The target is a DUF98 domain-containing protein from Streptomycetaceae. The site on it comprises an exposed strand edge, the neighboring strands and several loops, some rich in acidic residues.

Target sequence: MPQVSVDAGVTRMLLCSDGSTTILLEALLDCPLAVLVASQQDVPVEELPERAVSALGLSPGDPVVERKSTLVAPDGAPASMNLVVFAAPPSGWSGSASDTAPLGKRLHEASTRQHREVLSYGVTEWPGDEAGDEPDDEAGRPCAYKESVIACDDGVRLYVLEKFHPDHVRLPADAGLLTATGRDAV

Starting design, a 68-residue minibinder: QRFVDRLIKNAKKIFNAYFGDDDDDDDDLETEAEFEDIDGQRYLYVRMRRPKKDGGYDQAEIYVRIPN

The binder's third strand pairs with the target's edge at Val35 and Val37, while its first helix lies over target Leu36, Thr70 and Val72. All structures and binding outcomes here are computed, not measured. Each mutant is built from, and compared with, the best design so far, called the incumbent. Replaced residues are always the binder's.

## Mutant 1: position 18

With tryptophan in place of Tyr18, predicted binding suffers. The tyrosine, on the first helix, rests against target Leu36, Ala38 and Thr70, whereas the mutant has no reliably modelled position on the target. The larger ring may not fit among its present neighbors.

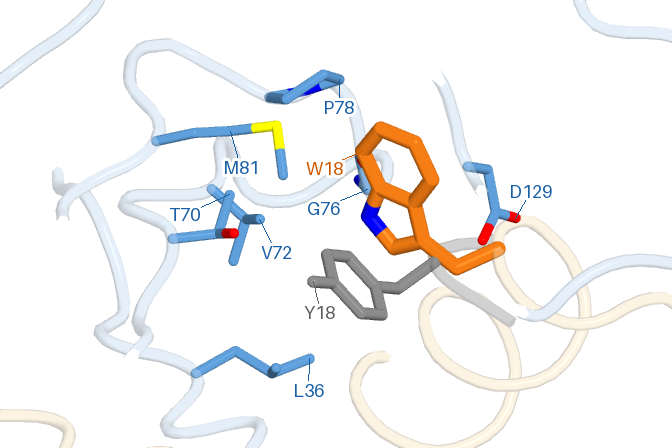
Tryptophan in place of Tyr18, overlaid on the earlier pose near target Leu36, Thr70 and Met81, with the old side chain gray, the new orange and target residues blue. In every panel, a dashed line is a polar contact in that particular model; the text counts only contacts that most of the models share.

## Mutant 2: position 13

Given arginine in place of Lys13, the binder is predicted to bind about as strongly as before. This helix position trades contact with target Asp75 for a hydrogen bond to the backbone of target Pro74, while binder Phe19 leaves target Ala131. Gains and losses may cancel, and the starting design remains the incumbent.

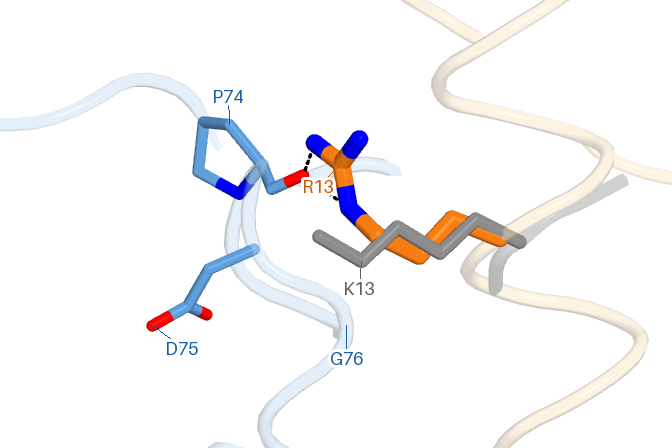
Arginine in place of Lys13, beside target Pro74, Asp75 and Gly76.

## Mutant 3: position 19

For leucine in place of Phe19, the computed verdict is worse. The helix's phenylalanine touches target Ala131, and with leucine the docking becomes uncertain. That contact hardly explains the result, since mutant 2 loses it without harm.

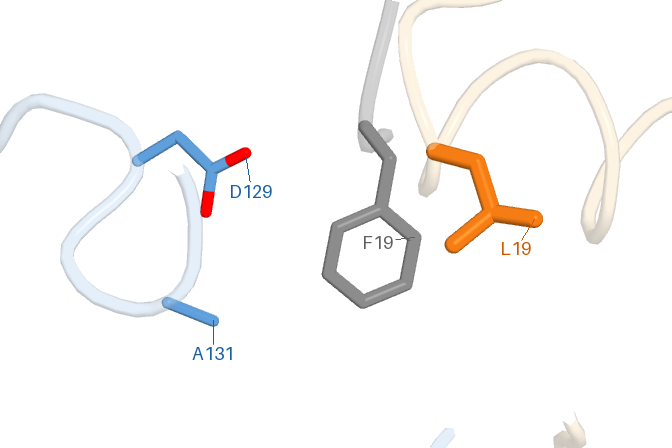
Leucine in place of Phe19, near target Asp129 and Ala131.

## Mutant 4: positions 14, 61 and 65

With asparagine in place of Ile14 and isoleucine in place of both Glu61 and Arg65, modelled binding weakens. No dependable complex emerges. Ile14 covers target Leu36 and Val72, a greasy patch ill suited to asparagine. On the third strand, isoleucine can reproduce neither Glu61's hydrogen bond to target Thr100 nor Arg65's salt bridge to target Glu26. Any of these could matter.

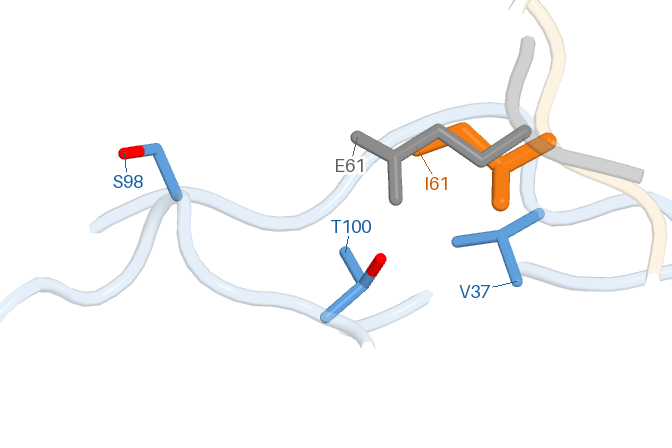
Isoleucine in place of Glu61, overlaid on the earlier pose near target Val37, Ser98 and Thr100.

## Mutant 5: positions 13 and 60

Carrying asparagine in place of Lys13 and tryptophan in place of Ala60, the binder is expected to hold more weakly. Its placement is unresolved. Ala60 sits against target Leu36, where tryptophan may crowd the paired strands, but removing the positive charge beside target Asp75 could also contribute.

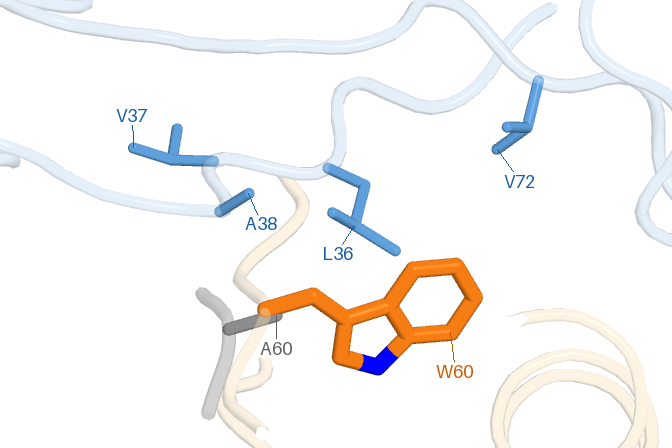
Tryptophan in place of Ala60, overlaid on the earlier pose near target Leu36, Val37 and Ala38.

## Mutant 6: position 18

Glutamine in place of Tyr18 is predicted to be worse. The ring that covers target Leu36, Ala38 and Thr70 gives way to a flexible polar chain, and no settled pose remains. Together with mutant 1, this suggests a spot sensitive to both shape and chemistry.

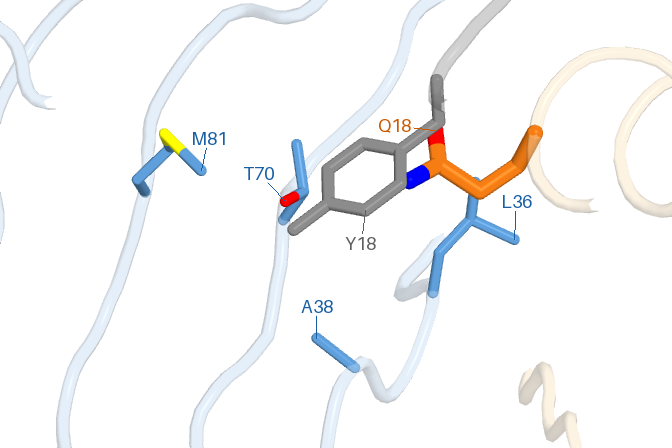
Glutamine in place of Tyr18, near target Leu36, Ala38, Thr70 and Met81.

## Mutant 7: positions 22, 61 and 62

With histidine in place of Asp22, glutamine in place of Glu61 and glutamate in place of Ile62, computed binding suffers. The mutant finds no convincing seat. Asp22, in a loop, has no lasting target contact, and glutamine could still hydrogen-bond. The likeliest cost, though untested alone, is putting a charge where Ile62 meets hydrophobic target Leu36.

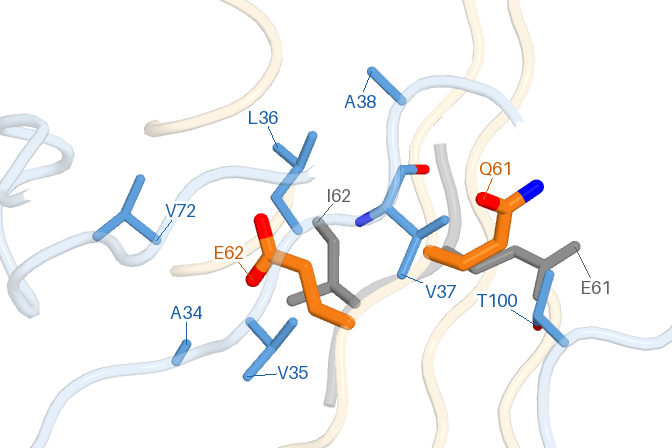
Glutamine and glutamate in place of Glu61 and Ile62, overlaid on the earlier pose near target Leu36, Val37 and Thr100.

## Mutant 8: positions 18, 22 and 61

Following aspartate in place of Tyr18, glutamate in place of Asp22 and asparagine in place of Glu61, the binder is predicted to bind more weakly. Its orientation is unclear. Aspartate puts a charge where the ring meets target Leu36, and the shorter asparagine may fall short of target Thr100. Their effects cannot be separated.

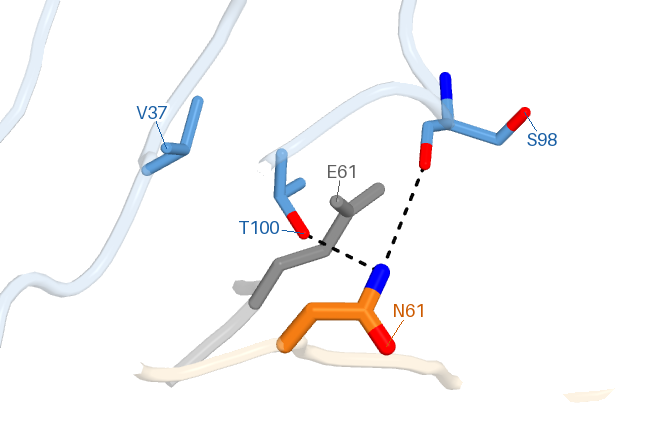
Asparagine in place of Glu61, near target Val37, Ser98 and Thr100.

## Mutant 9: position 39

For threonine in place of Asp39, the prediction is no real difference. The loop aspartate touches and hydrogen-bonds to target His108, while threonine makes no persistent contact. That bond appears dispensable, and the incumbent stays.

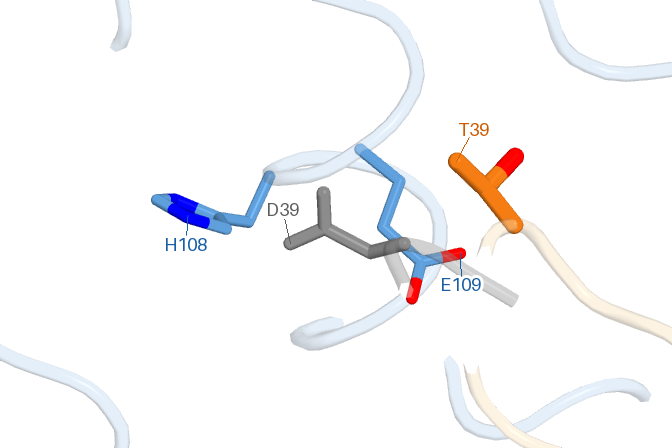
Threonine in place of Asp39, near target His108 and Glu109.

## Mutant 10: positions 18, 59 and 62

With tryptophan in place of Tyr18, threonine in place of Gln59 and leucine in place of Ile62, predicted binding improves greatly. The binder shifts on the target. Trp18 spreads across target Ala38, Lys68, Ser69, Met81 and Asn82 and hydrogen-bonds to Thr70. On the third strand, Leu62 reaches target Val72 as well as Leu36, while position 59 still only grazes Val37 and Ala38.

Elsewhere, binder Phe3 meets target Pro74 and binder Arg6 forms a salt bridge with target Asp75. Binder Lys13, Ile14 and Phe19 leave target Asp75, Val72 and Ala131, respectively. Tryptophan alone is unfavorable in mutant 1, so its companions may permit a pose that accommodates it. All three replacements enter the new incumbent.

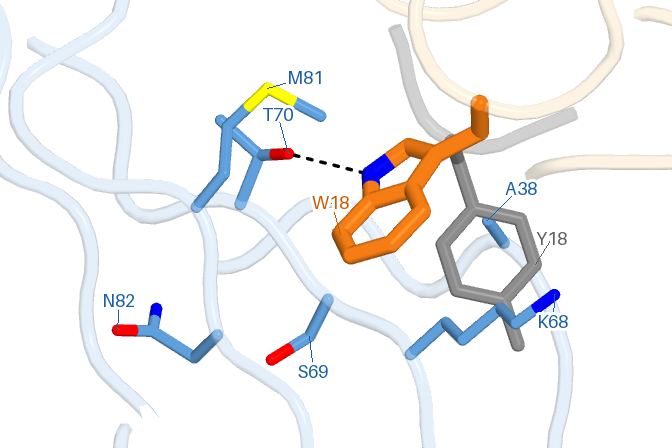
Tryptophan in place of Tyr18, with the old binder overlaid on the new pose, near target Ala38, Lys68, Thr70 and Met81.

## Mutant 11: position 3

With tryptophan in place of Phe3, the binder is expected to bind more strongly. Near the start of the helix, phenylalanine lies against target Pro74 and Asp75. Tryptophan keeps the Asp75 contact and hydrogen-bonds to the Pro74 backbone, presumably through the ring NH that phenylalanine lacks. It is carried forward.

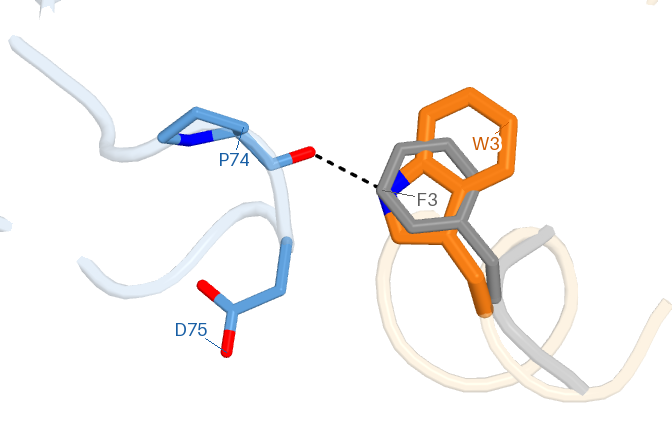
Tryptophan in place of Phe3, beside target Pro74 and Asp75.

## Mutant 12: positions 6, 16 and 18

For methionine in place of Arg6, lysine in place of Asn16 and leucine in place of Trp18, the computed verdict is far worse. The complex is no longer well defined. Methionine cannot keep the salt bridge to target Asp75, and leucine lacks tryptophan's broad face and its hydrogen bond to target Thr70. Asn16 only brushes target Asp129, so the other two replacements are the stronger suspects.

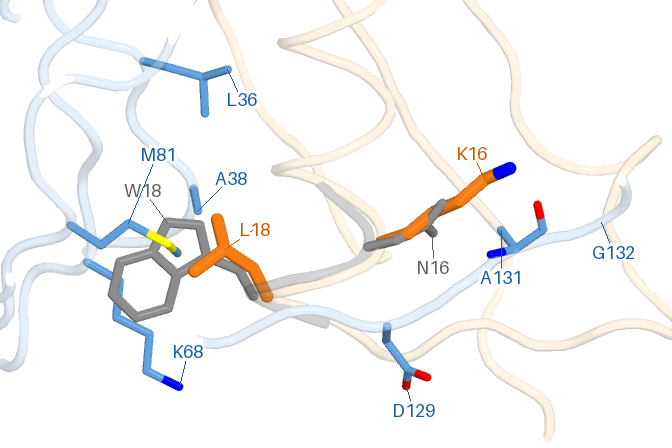
Leucine and lysine in place of Trp18 and Asn16, overlaid on the earlier pose near target Ala38, Met81 and Asp129.

## Mutant 13: positions 7, 13 and 64

With valine in place of Leu7, arginine in place of Lys13 and isoleucine in place of Val64, modelled binding improves. Lys13 scarcely reaches the target's acidic loop, whereas Arg13 forms salt bridges with its Asp136, Asp137 and Glu138. Helix position 7 still touches target Asp75 but loses a backbone hydrogen bond to it. Strand position 64 stays against target Pro74, and binder Asn10 gains target Ala77.

Arginine, neutral in mutant 2, may help now that the shifted pose offers acidic partners, although it is not isolated here. All three replacements are kept.

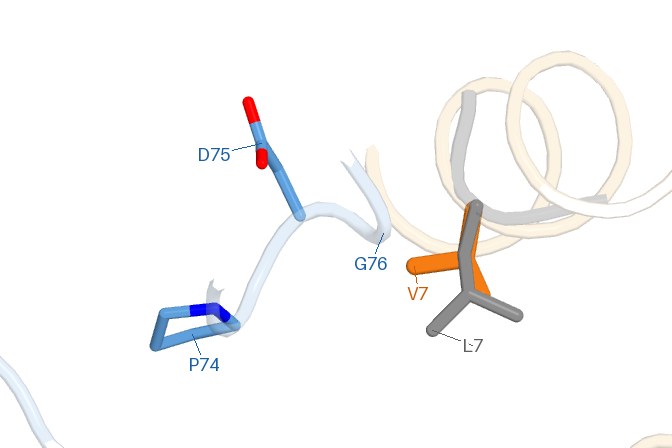
Valine in place of Leu7, near target Pro74, Asp75 and Gly76.

## Mutant 14: positions 19 and 63

Following histidine in place of Phe19 and leucine in place of Tyr63, the binder is predicted to bind more strongly. Histidine keeps phenylalanine's contact with target Ala38 and adds a hydrogen bond to its backbone. On the strand, Leu63 meets target Thr100 as the tyrosine does. Binder Ile64 gains target Ala34, while binder Leu62 loses target Val72. The new hydrogen bond is a plausible contributor, but the credit belongs to the pair, and both join the incumbent.

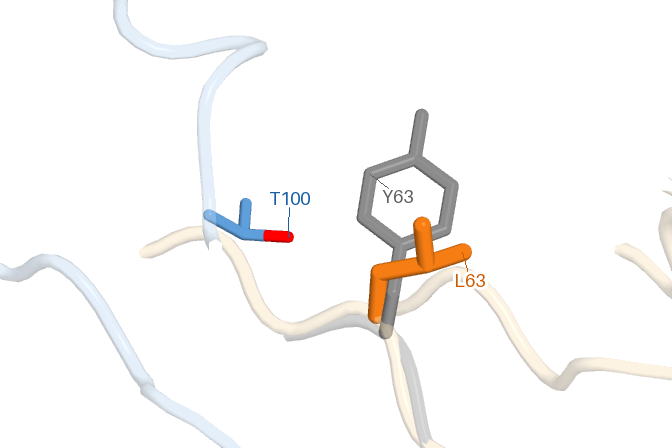
Leucine in place of Tyr63, beside target Thr100.

## Mutant 15: position 21

Alanine in place of Asp21 makes little predicted difference. The loop aspartate lies against the like charge of target Asp129, which alanine only skims. Relief from repulsion may be offset by lost contact, and the replacement is not kept.

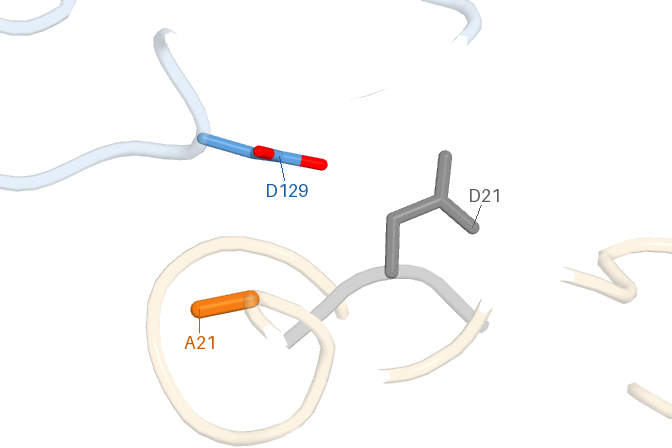
Alanine in place of Asp21, with the old binder overlaid on the new pose, near target Asp129.

## Mutant 16: positions 21, 24 and 62

With proline in place of Asp21, phenylalanine in place of Asp24 and valine in place of Leu62, computed binding is essentially unaffected. Proline makes little contact with target Asp129, and loop position 24 finds no steady partner either way. Val62 keeps target Leu36 and adds Val35. Binder Trp3 picks up target Asp75, while binder Ile64 loses target Ala34. A smaller hydrophobic residue seems tolerable at 62, but the incumbent stands.

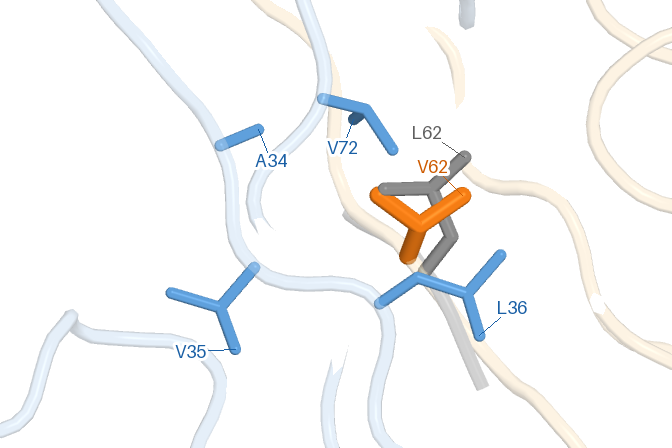
Valine in place of Leu62, near target Ala34, Val35, Leu36 and Val72.

## Mutant 17: positions 22 and 25

Given arginine in place of Asp22 and tyrosine in place of Asp25, the binder is expected to bind about as before. Neither new loop residue engages the target steadily. The like-charge approach of Asp25 to target Asp133 disappears, as does binder Asp21's contact with target Asp129. These charges seem to matter little, and neither replacement is kept.

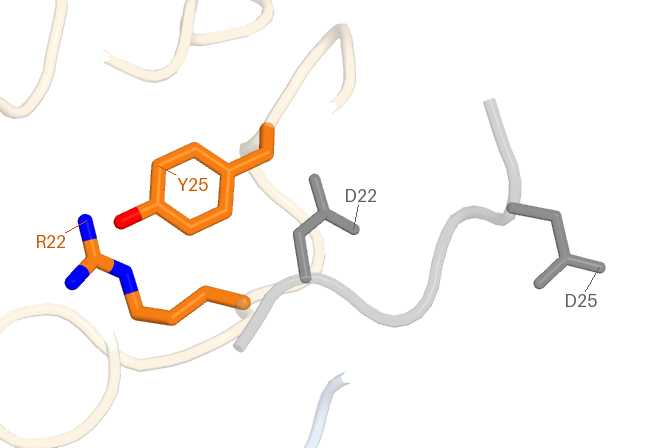
Tyrosine and arginine in place of Asp25 and Asp22, with the old binder overlaid on the new pose and no target residue close enough to draw.

## What the predictions favor

The best design overall is mutant 14, which gathers the replacements of mutants 10, 11, 13 and 14. It is predicted to bind far better than the starting design, with a confidently modelled interface.

Final design: QRWVDRVIKNAKRIFNAWHGDDDDDDDDLETEAEFEDIDGQRYLYVRMRRPKKDGGYDTAELLIRIPN

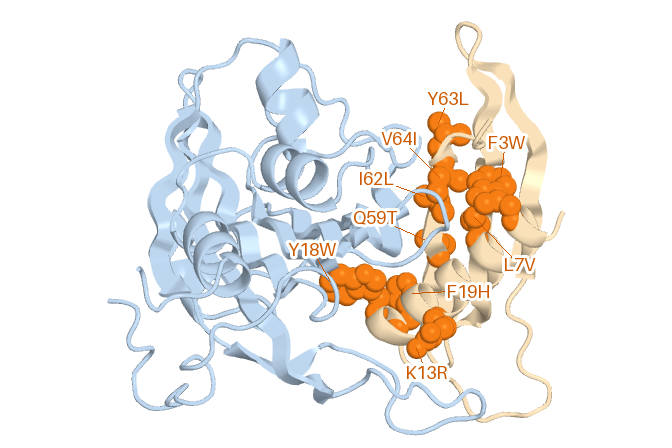
The final complex, with the target pale blue, the binder pale orange and side chains that differ from the start as orange spheres.

The predictions favor a binder strand that pairs through Glu61's backbone with target Val37. Target Leu36 wants hydrophobic cover from binder positions 14, 60 and 62, with 60 probably best kept small. Binder Leu63 rests on target Thr100, and Ile64 on target Ala34 and Pro74.

On the helix, they favor tryptophan at 18, reaching target Thr70 and Met81, when accompanied by Thr59 and Leu62. Rings able to donate hydrogen bonds suit positions 3 and 19, facing the backbones of target Pro74 and Ala38. Arginine at 6 and 13 suits target Asp75 and the acidic Asp136 and Asp137, respectively.

Avoid small or polar replacements for the ring at 18 and, more tentatively, polar or charged side chains against target Leu36. Removing acidic residues from the binder's loops brings no predicted gain.